The target is basic phospholipase A2 Ph-TX1: DLWEFGKMILKETGKNPFPYYGAYGCYCGWGGRGKPKDKTDDRCCFVHDCCRYKKLTGCPKTNDRYSYSWKDLTIVCGEDDPCKELCECDKAAAVCFRENLGTYNKKYRYHLRSLCKKADKPC

The starting binder is a nanobody: EVQLVESGGGLVQPGRSLTLSCAASGSISSDDVMGWYRQAPGKQRELVAAIMGTDPLYADSVKGRFTISRDNAKNSIYLQMNSLRPEDTALYYCARLYLSRVFEEYWGQGTQVTVSS

Predicted structure:
């Protein structure tokens, strides 16, 4: 869930995930529409939104917590966890955020959703 | 339920200062982002400055000249604008964003700042 995901982001990037990624671009945070603003928005957040959407089956919405651990600075999702695929989505996004910090631009932090063109980008 | 009221705009000469104020009708939590956005004629609204808790963020074009501050006792934020330039001319909007479980945007009516000789 968001608690586990936030901790992954913090450890991978060293950034507080709430301000740093909670309203970044058009796809990072709640909701999503329009054209992604950059690599973080497109490669990380849009892909993560699509990944999590696909993984809703098998993982109950009322308890979407999962187990994971750290092995040699790598996230390892619990093998027998019914929400493992959700964990893999969150892991991929956290790693993606770290890999794309070089192009992260603060002008897209706290981005207005009204500036994102109203069109669904299909997964 | 959330109302935002801006004040402090006006006509000033280049190099002068103005302070904008924004009063919110409800309590502001540390998880809320409050900020100033501006819109010049023919352009989209752009971020000027925002604050979450005590952590400010500034657009590059205003860094070093503008200071955002927050007074939780008055449910207000302020924008101190120093060394004003003609390109700072715009309608300045106060905004509030909830980043937690419900992402919502609230806007004030805007206050005009005009910088000209």
């Amino acid at each position: 869930d968001l608690w586990e995901f936030g901790k992954m982001i913090l450890k991978e990037t060293g950034k507080n995930p709430f301000p740093y990624y909670g309203a970044y671009g058009c796809y990072c945070g709640w909701g999503g529409r329009g054209k992604p603003k950059d690599k973080t928005d497109d490669r990380c957040c849009f892909v993560h939104d699509c990944c999590r959407y696909k993984k809703l089956t098998g993982c109950p919405k009322t308890n979407d917590r999962y187990s994971y651990s750290w092995k040699d600075l790598t996230i390892v999702c619990g093998e027998d966890d019914p929400c493992k695929e959700l964990c893999e989505c969150d892991k991929a996004a956290a790693v993606c955020f770290r890999e794309n910090l070089g192009t992260y631009n603060k002008k897209y932090r706290y981005h207005l959703r009204s500036l994102c063109k109203k069109a669904d980008k299909p997964c | 339920e959330v109302q935002l009221v801006e004040s402090g705009g006006g006509l000033v000469q280049p190099g002068r200062s103005l302070t904008l104020s924004c009063a919110a009708s409800g309590s502001i939590s540390s998880d809320d982002v409050m900020g100033w956005y501006r819109q010049a004629p023919g352009k989209q609204r752009e971020l000027v400055a925002a604050i979450m808790g005590t952590d400010p963020l500034y657009a590059d074009s205003v860094k070093g000249r503008f200071t955002i501050s927050r007074d939780n006792a008055k449910n207000s934020i302020y924008l101190q604008m120093n060394s004003l330039r003609p390109e700072d001319t715009a309608l300045y909007y106060c905004a509030r964003l909830y980043l937690s479980r419900v992402f919502e945007e609230y806007w004030g009516q805007g206050t005009q700042v005009t910088v000209s000789s």

Numbering runs sequentially along each chain, with no antibody scheme. The site combines the target's hydrophobic Phe18, Pro19, Trp30, Tyr110 and Leu112 with its basic Lys106, Arg109 and Arg113. All structures and binding outcomes here come from computation, not experiment. Each variant is made from the best design so far, the incumbent, and compared with it.

## Variant 1: F103Y

Problem: Binder Phe103, in CDR3, rests against target Trp30 and Arg113. Does the F103Y variant lose affinity?

Solution: No, it gains predicted affinity and becomes the incumbent. Tyr103 keeps both contacts and hydrogen-bonds to the Arg113 backbone, so its hydroxyl probably explains the gain. Binder Leu99 also reaches target Ala23.

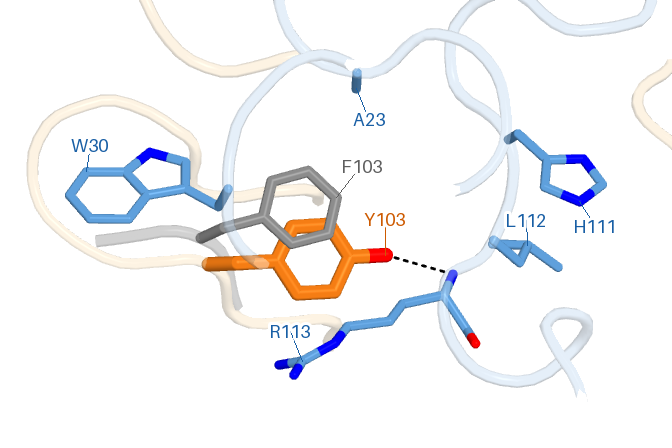
F103Y near target Ala23, Trp30 and Arg113, with the old side chain gray, the new orange and the target blue. Each close-up shows one of several predicted models, with close polar atoms joined by dashes; a bond that most other predictions lack is treated as absent in the text.

## Variant 2: R101I, Y103F, E105Q

Problem: In CDR3, Arg101 grazes target Trp30, while Tyr103 and Glu105 bond to the target's Arg113 backbone. Do R101I, Y103F and E105Q make a stronger partner?

Solution: No, a far weaker one is predicted, with no reliable pose. Losing the tyrosine hydroxyl may contribute, but the three effects cannot be separated.

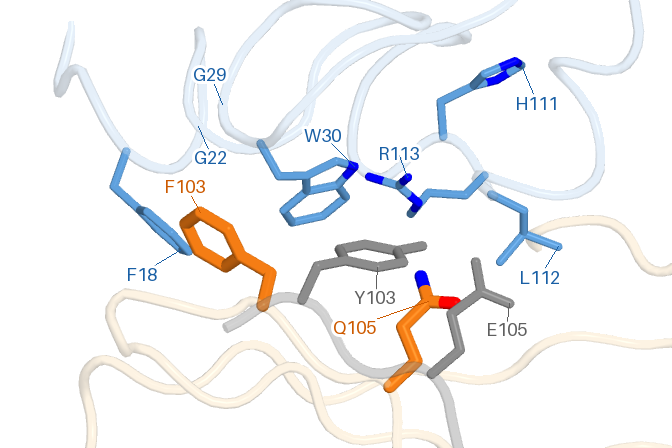
Y103F and E105Q near target Trp30, Leu112 and Arg113.

## Variant 3: V33W

Problem: Val33, in CDR1, touches target Tyr110. Could V33W boost binding?

Solution: No, predicted binding falls sharply. No convincing complex forms, perhaps because the indole is too bulky for this space.

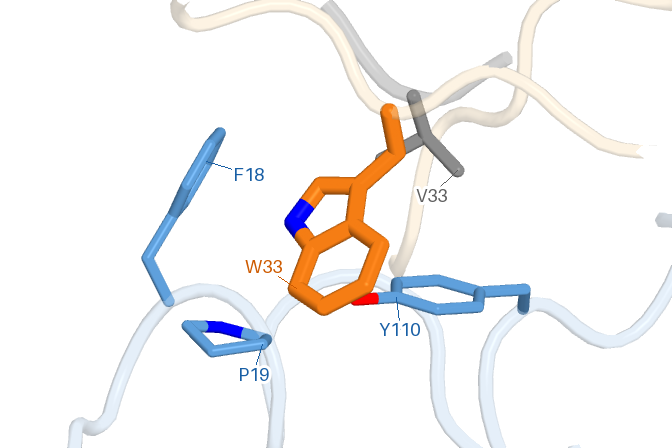
V33W overlaid on the incumbent's pose, near target Phe18, Pro19 and Tyr110.

## Variant 4: L57D, L99I, S100V

Problem: CDR2's Leu57 contacts target Lys106, Arg109 and Tyr110. In CDR3, Leu99 contacts target Phe18 and Ala23, while Ser100 has no lasting partner. Are L57D, L99I and S100V likely to strengthen binding?

Solution: Yes, in the model, and all three carry forward. Asp57 forms a salt bridge with Arg109, and Val100 meets Phe18. Ile99 adds target Gly22 and Trp30, bonding to the latter through its own backbone. Charge pairing and hydrophobic burial could both help.

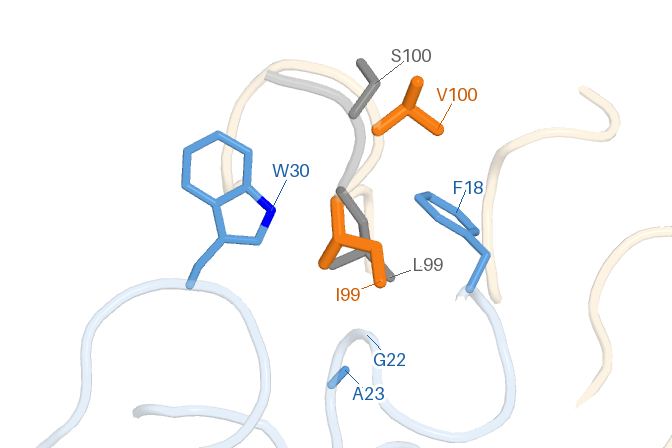
L99I and S100V near target Phe18, Gly22, Ala23 and Trp30.

## Variant 5: I99L, V102D, E105F

Problem: Binder Ile99 lies against target Phe18, Gly22, Ala23 and Trp30, CDR3's Val102 brushes Trp30, and Glu105 bonds to target Arg113 and Ser114. Do I99L, V102D and E105F favour or disfavour binding?

Solution: They strongly disfavour predicted binding, leaving the pose uncertain. Losing the glutamate's hydrogen bonds is one plausible cause.

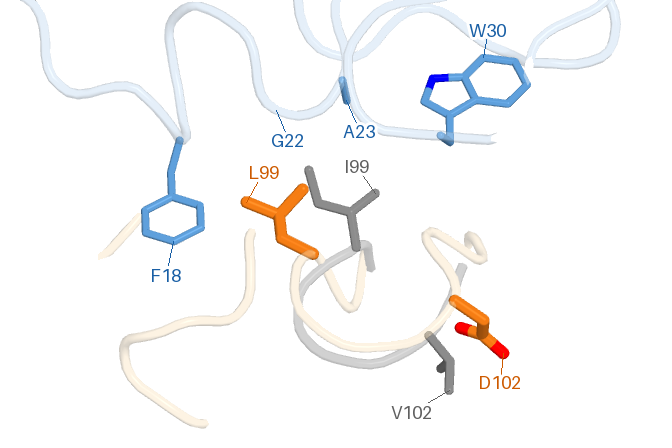
I99L and V102D near target Phe18 and Trp30.

## Variant 6: Y103D

Problem: Binder Tyr103 leans on target Trp30 and Arg113. How does Y103D affect binding?

Solution: Unfavourably: modelled binding suffers greatly, and no dependable pose emerges. Although the target is basic, a short carboxylate apparently cannot replace the ring and its hydroxyl.

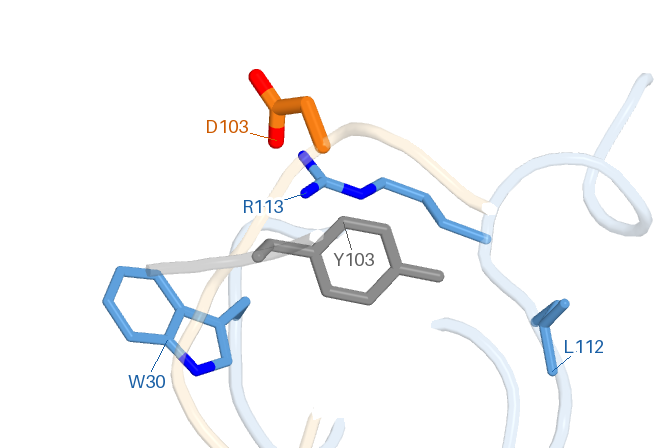
Y103D overlaid on the incumbent's pose, near target Trp30 and Arg113.

## Variant 7: D57E, I99H

Problem: Binder Asp57 pairs with target Arg109, and Ile99 covers the target patch between Phe18 and Trp30. Do D57E and I99H cost affinity?

Solution: Yes, much predicted affinity is lost. Glu57 keeps the salt bridge, but the pose shifts, His99 has no stable contact and binder Val100 leaves Phe18. The more polar histidine is the likelier cause, though it is not tested alone.

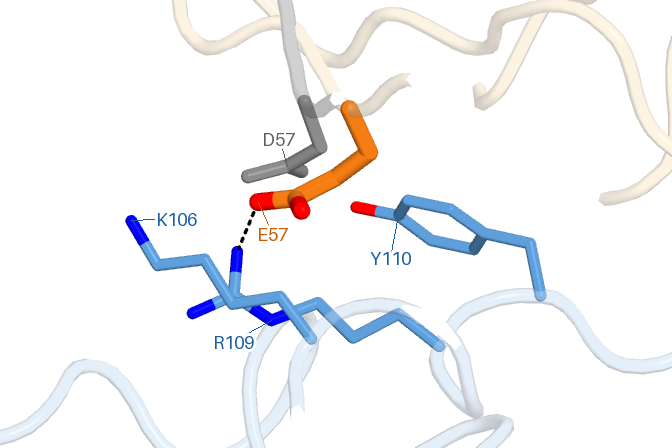
D57E near target Lys106, Arg109 and Tyr110.

## Variant 8: V33I

Problem: Binder Val33 sits against target Tyr110. Does V33I give the target a stronger partner?

Solution: No, a roughly equivalent one is predicted, so Val33 stays. Ile33 still touches Tyr110, while binder Leu97 no longer does. The extra carbon seems tolerated without benefit.

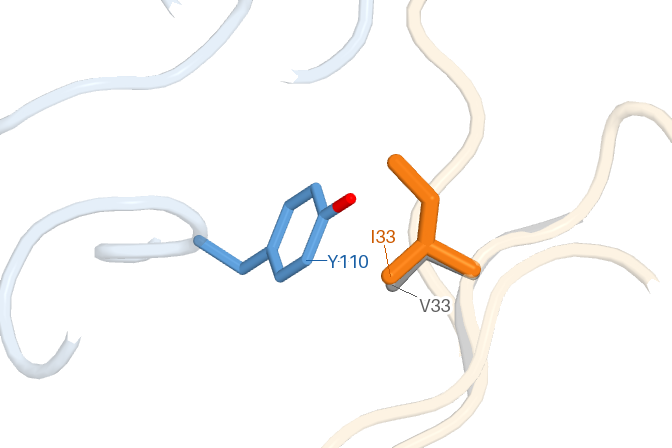
V33I beside target Tyr110.

## Variant 9: I99Y

Problem: Binder Ile99 touches target Phe18, Gly22, Ala23 and Trp30. Could I99Y boost affinity?

Solution: Yes, a boost is predicted, and Tyr99 joins the incumbent. It keeps those contacts, reaches target Tyr110 and hydrogen-bonds to the Phe18 backbone. A ring with a polar tip seems to suit this mix of hydrophobic surface and exposed backbone.

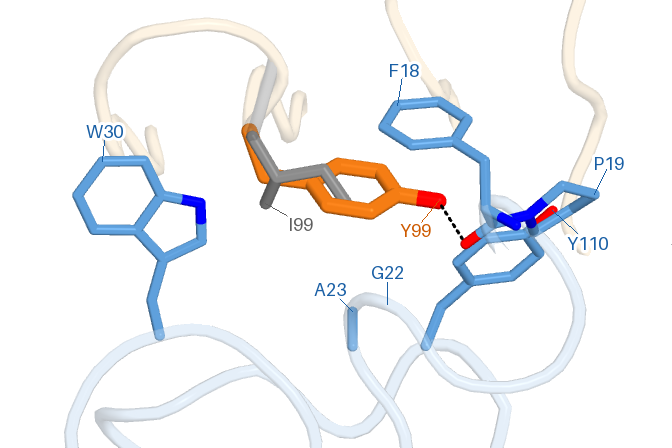
I99Y near target Phe18, Trp30 and Tyr110.

## Variant 10: V100S

Problem: Binder Val100 rests on target Phe18. Is V100S likely to strengthen binding?

Solution: No, it is expected to weaken it greatly. Ser100 loses that contact, and several framework contacts rearrange. Serine is probably too small and polar to cover the phenyl ring.

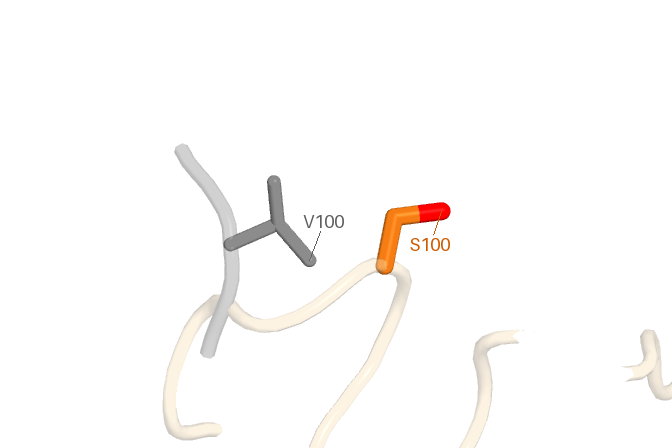
V100S, with the incumbent overlaid on the new pose and no target residues drawn.

## Variant 11: L97I, V100S, R101P

Problem: In CDR3, Leu97 meets target Tyr110, Val100 meets target Phe18 and Arg101 skims target Trp30. Do L97I, V100S and R101P favour binding?

Solution: They heavily disfavour it in the model. Ile97 only grazes target Leu112, and Ser100 and Pro101 make no persistent contact. V100S is damaging alone and may be explanation enough.

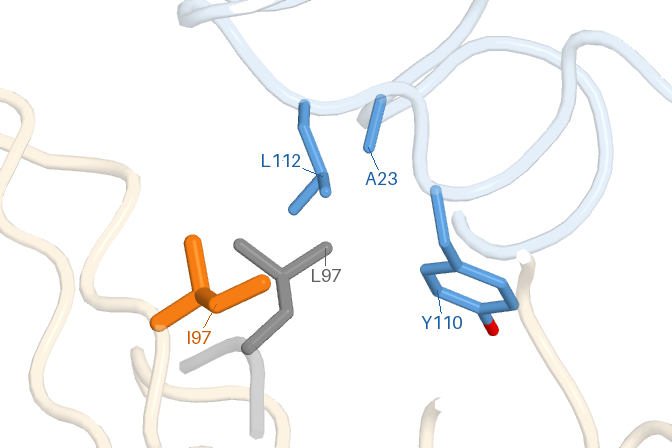
L97I near target Ala23, Tyr110 and Leu112.

## Variant 12: D57P, Y99N, V100T

Problem: Binder Asp57 now pairs with target Lys106 and Arg109, Tyr99 spans target Phe18 and Trp30, and Val100 touches Phe18. What is the effect of D57P, Y99N and V100T?

Solution: Very unfavourable for predicted binding. Pro57 trades salt bridges for packing and Thr100 retains Phe18, but Asn99 hardly reaches the target. The missing ring is a likely contributor.

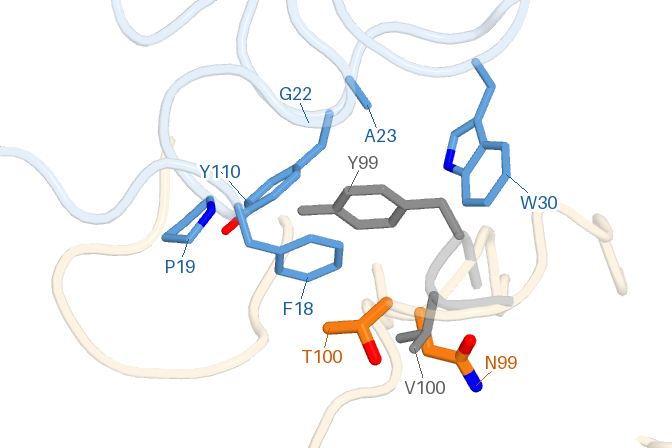
Y99N and V100T near target Phe18, Trp30 and Tyr110.

## Variant 13: E105F

Problem: Binder Glu105 lies against target Leu112 and bonds to the Arg113 and Ser114 backbone and the Ser114 side chain. Does E105F lose affinity?

Solution: Yes, the predicted loss is large, with no trustworthy pose. A phenyl ring cannot make those hydrogen bonds, which suggests that they anchor CDR3.

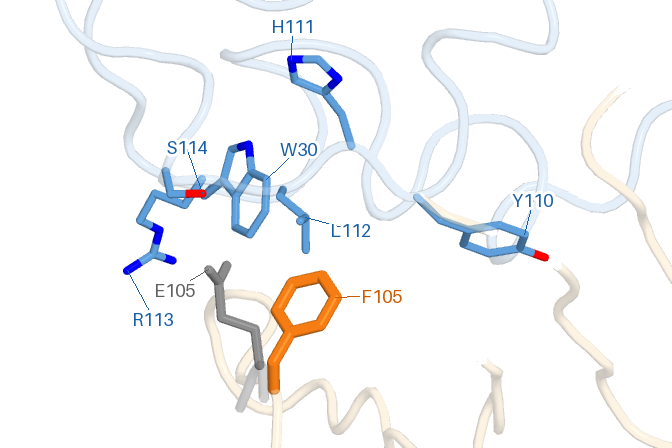
E105F near target Leu112, Arg113 and Ser114.

## Variant 14: Y103V

Problem: Binder Tyr103 contacts target Trp30 and Arg113. Does Y103V make a stronger partner?

Solution: No, a much weaker one is predicted, and its placement is unresolved. Valine is hydrophobic, but probably falls short for lack of tyrosine's reach and hydroxyl.

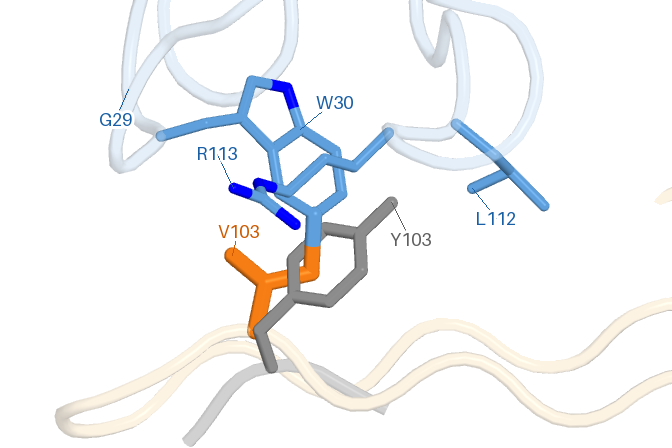
Y103V near target Trp30, Leu112 and Arg113.

## Variant 15: Y99W

Problem: Binder Tyr99 touches target Phe18, Gly22, Ala23, Trp30 and Tyr110. Could Y99W boost binding?

Solution: No, computed binding drops steeply. Trp99 loses Ala23, Tyr110 and the bond to the Phe18 backbone. Shape and hydroxyl placement appear to matter more than ring size.

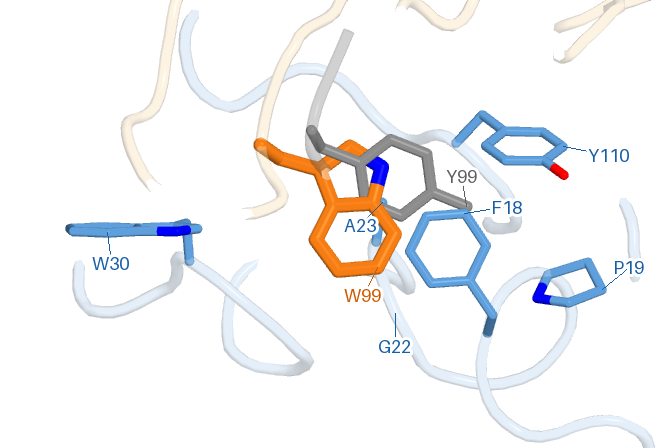
Y99W near target Phe18, Ala23, Trp30 and Tyr110.

## Variant 16: D57G, Y103M

Problem: Binder Asp57 pairs with target Lys106 and Arg109, while Tyr103 holds target Trp30 and Arg113. Are D57G and Y103M likely to strengthen binding?

Solution: No, far weaker binding is expected, without a settled pose. This fits the other replacements of Tyr103, although glycine may share the blame.

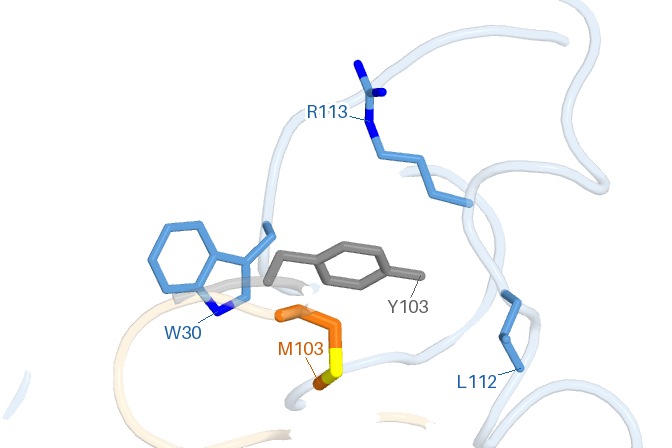
Y103M overlaid on the incumbent's pose, near target Trp30 and Arg113.

## Variant 17: D57L, E104Q

Problem: Binder Asp57 forms salt bridges with target Lys106 and Arg109, while CDR3's Glu104 has no regular partner. Do D57L and E104Q favour or disfavour binding?

Solution: They favour predicted binding, and both are kept. Leu57 lies along Lys106, Arg109 and target Tyr110, so packing may make up for the salt bridges. Gln104 also lacks a steady partner, so contacts cannot explain any part it plays.

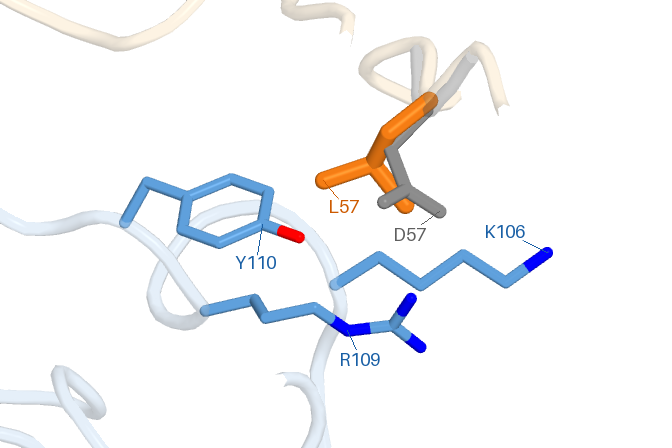
D57L near target Lys106, Arg109 and Tyr110.

## Variant 18: L57M, Y99L

Problem: Binder Leu57 contacts target Lys106, Arg109 and Tyr110, while Tyr99 bonds to target Phe18 and Trp30. How do L57M and Y99L affect binding?

Solution: Unfavourably: predicted binding suffers. Both keep their packing partners, but the bond to Phe18 disappears, which may explain the decline. Binder Leu47 and Leu97 also lose target Lys107 and Tyr110, respectively.

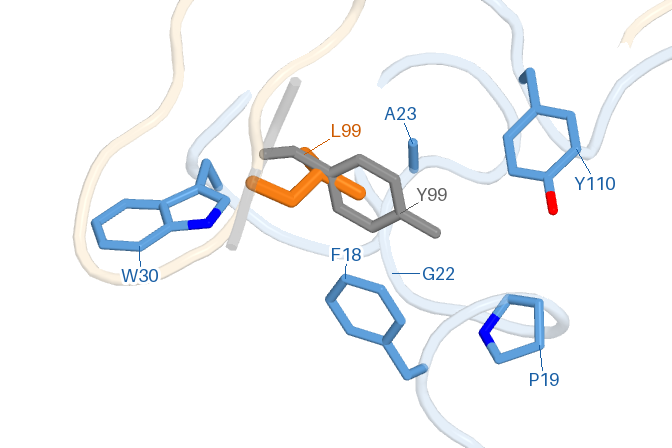
Y99L near target Phe18, Gly22, Ala23 and Trp30.

## Variant 19: Y99M, E105F

Problem: Binder Tyr99 bonds to target Phe18 and Trp30, and Glu105 to target Arg113 and Ser114. Do Y99M and E105F cost affinity?

Solution: Yes, predicted affinity falls greatly, and no credible pose remains. E105F does this alone, so methionine's effect is unknown.

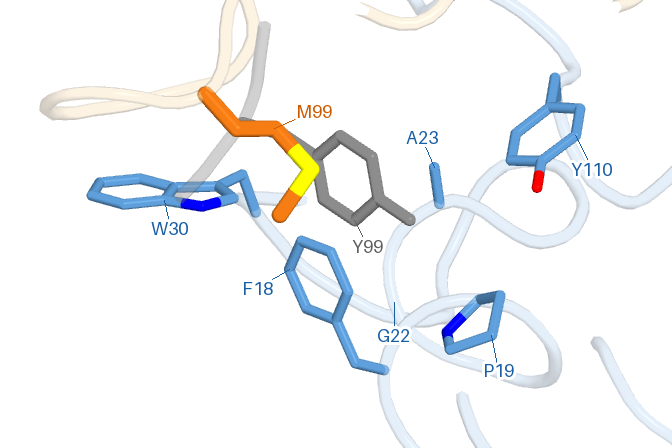
Y99M overlaid on the incumbent's pose, near target Phe18 and Trp30.

## What the target wants

The best design is variant 17: EVQLVESGGGLVQPGRSLTLSCAASGSISSDDVMGWYRQAPGKQRELVAAIMGTDPLYADSVKGRFTISRDNAKNSIYLQMNSLRPEDTALYYCARLYYVRVYQEYWGQGTQVTVSS

It carries L99Y, S100V, F103Y and E104Q, with position 57 back to leucine, and is predicted to bind far better than the start.

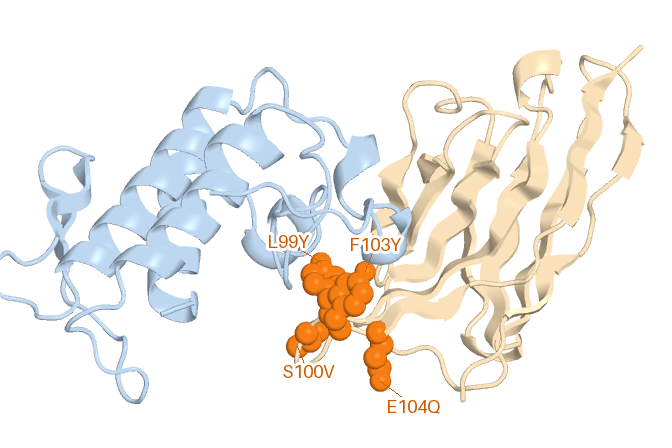
The final complex, with the target pale blue, the binder pale orange and side chains that differ from the start as orange spheres.

The predictions favour a CDR3 that covers hydrophobic surface while bonding to exposed target backbone. They prefer tyrosine at binder position 99, against target Phe18, Gly22 and Ala23, and at 103, against target Trp30 and Arg113. They also favour a hydrophobic valine at 100 for target Phe18, and glutamate at 105 for target Arg113 and Ser114.

Around this core, binder Val33, Ala50, Leu57 and Leu97 surround target Tyr110, while framework Tyr37 and Trp107 cover target Leu112 and Leu115. Position 33 accepts valine or isoleucine, and 57 need not be acidic despite the basic residues it faces.

The predictions argue against tryptophan at binder position 33 or 99, serine at 100, short side chains at 103 and phenylalanine at 105.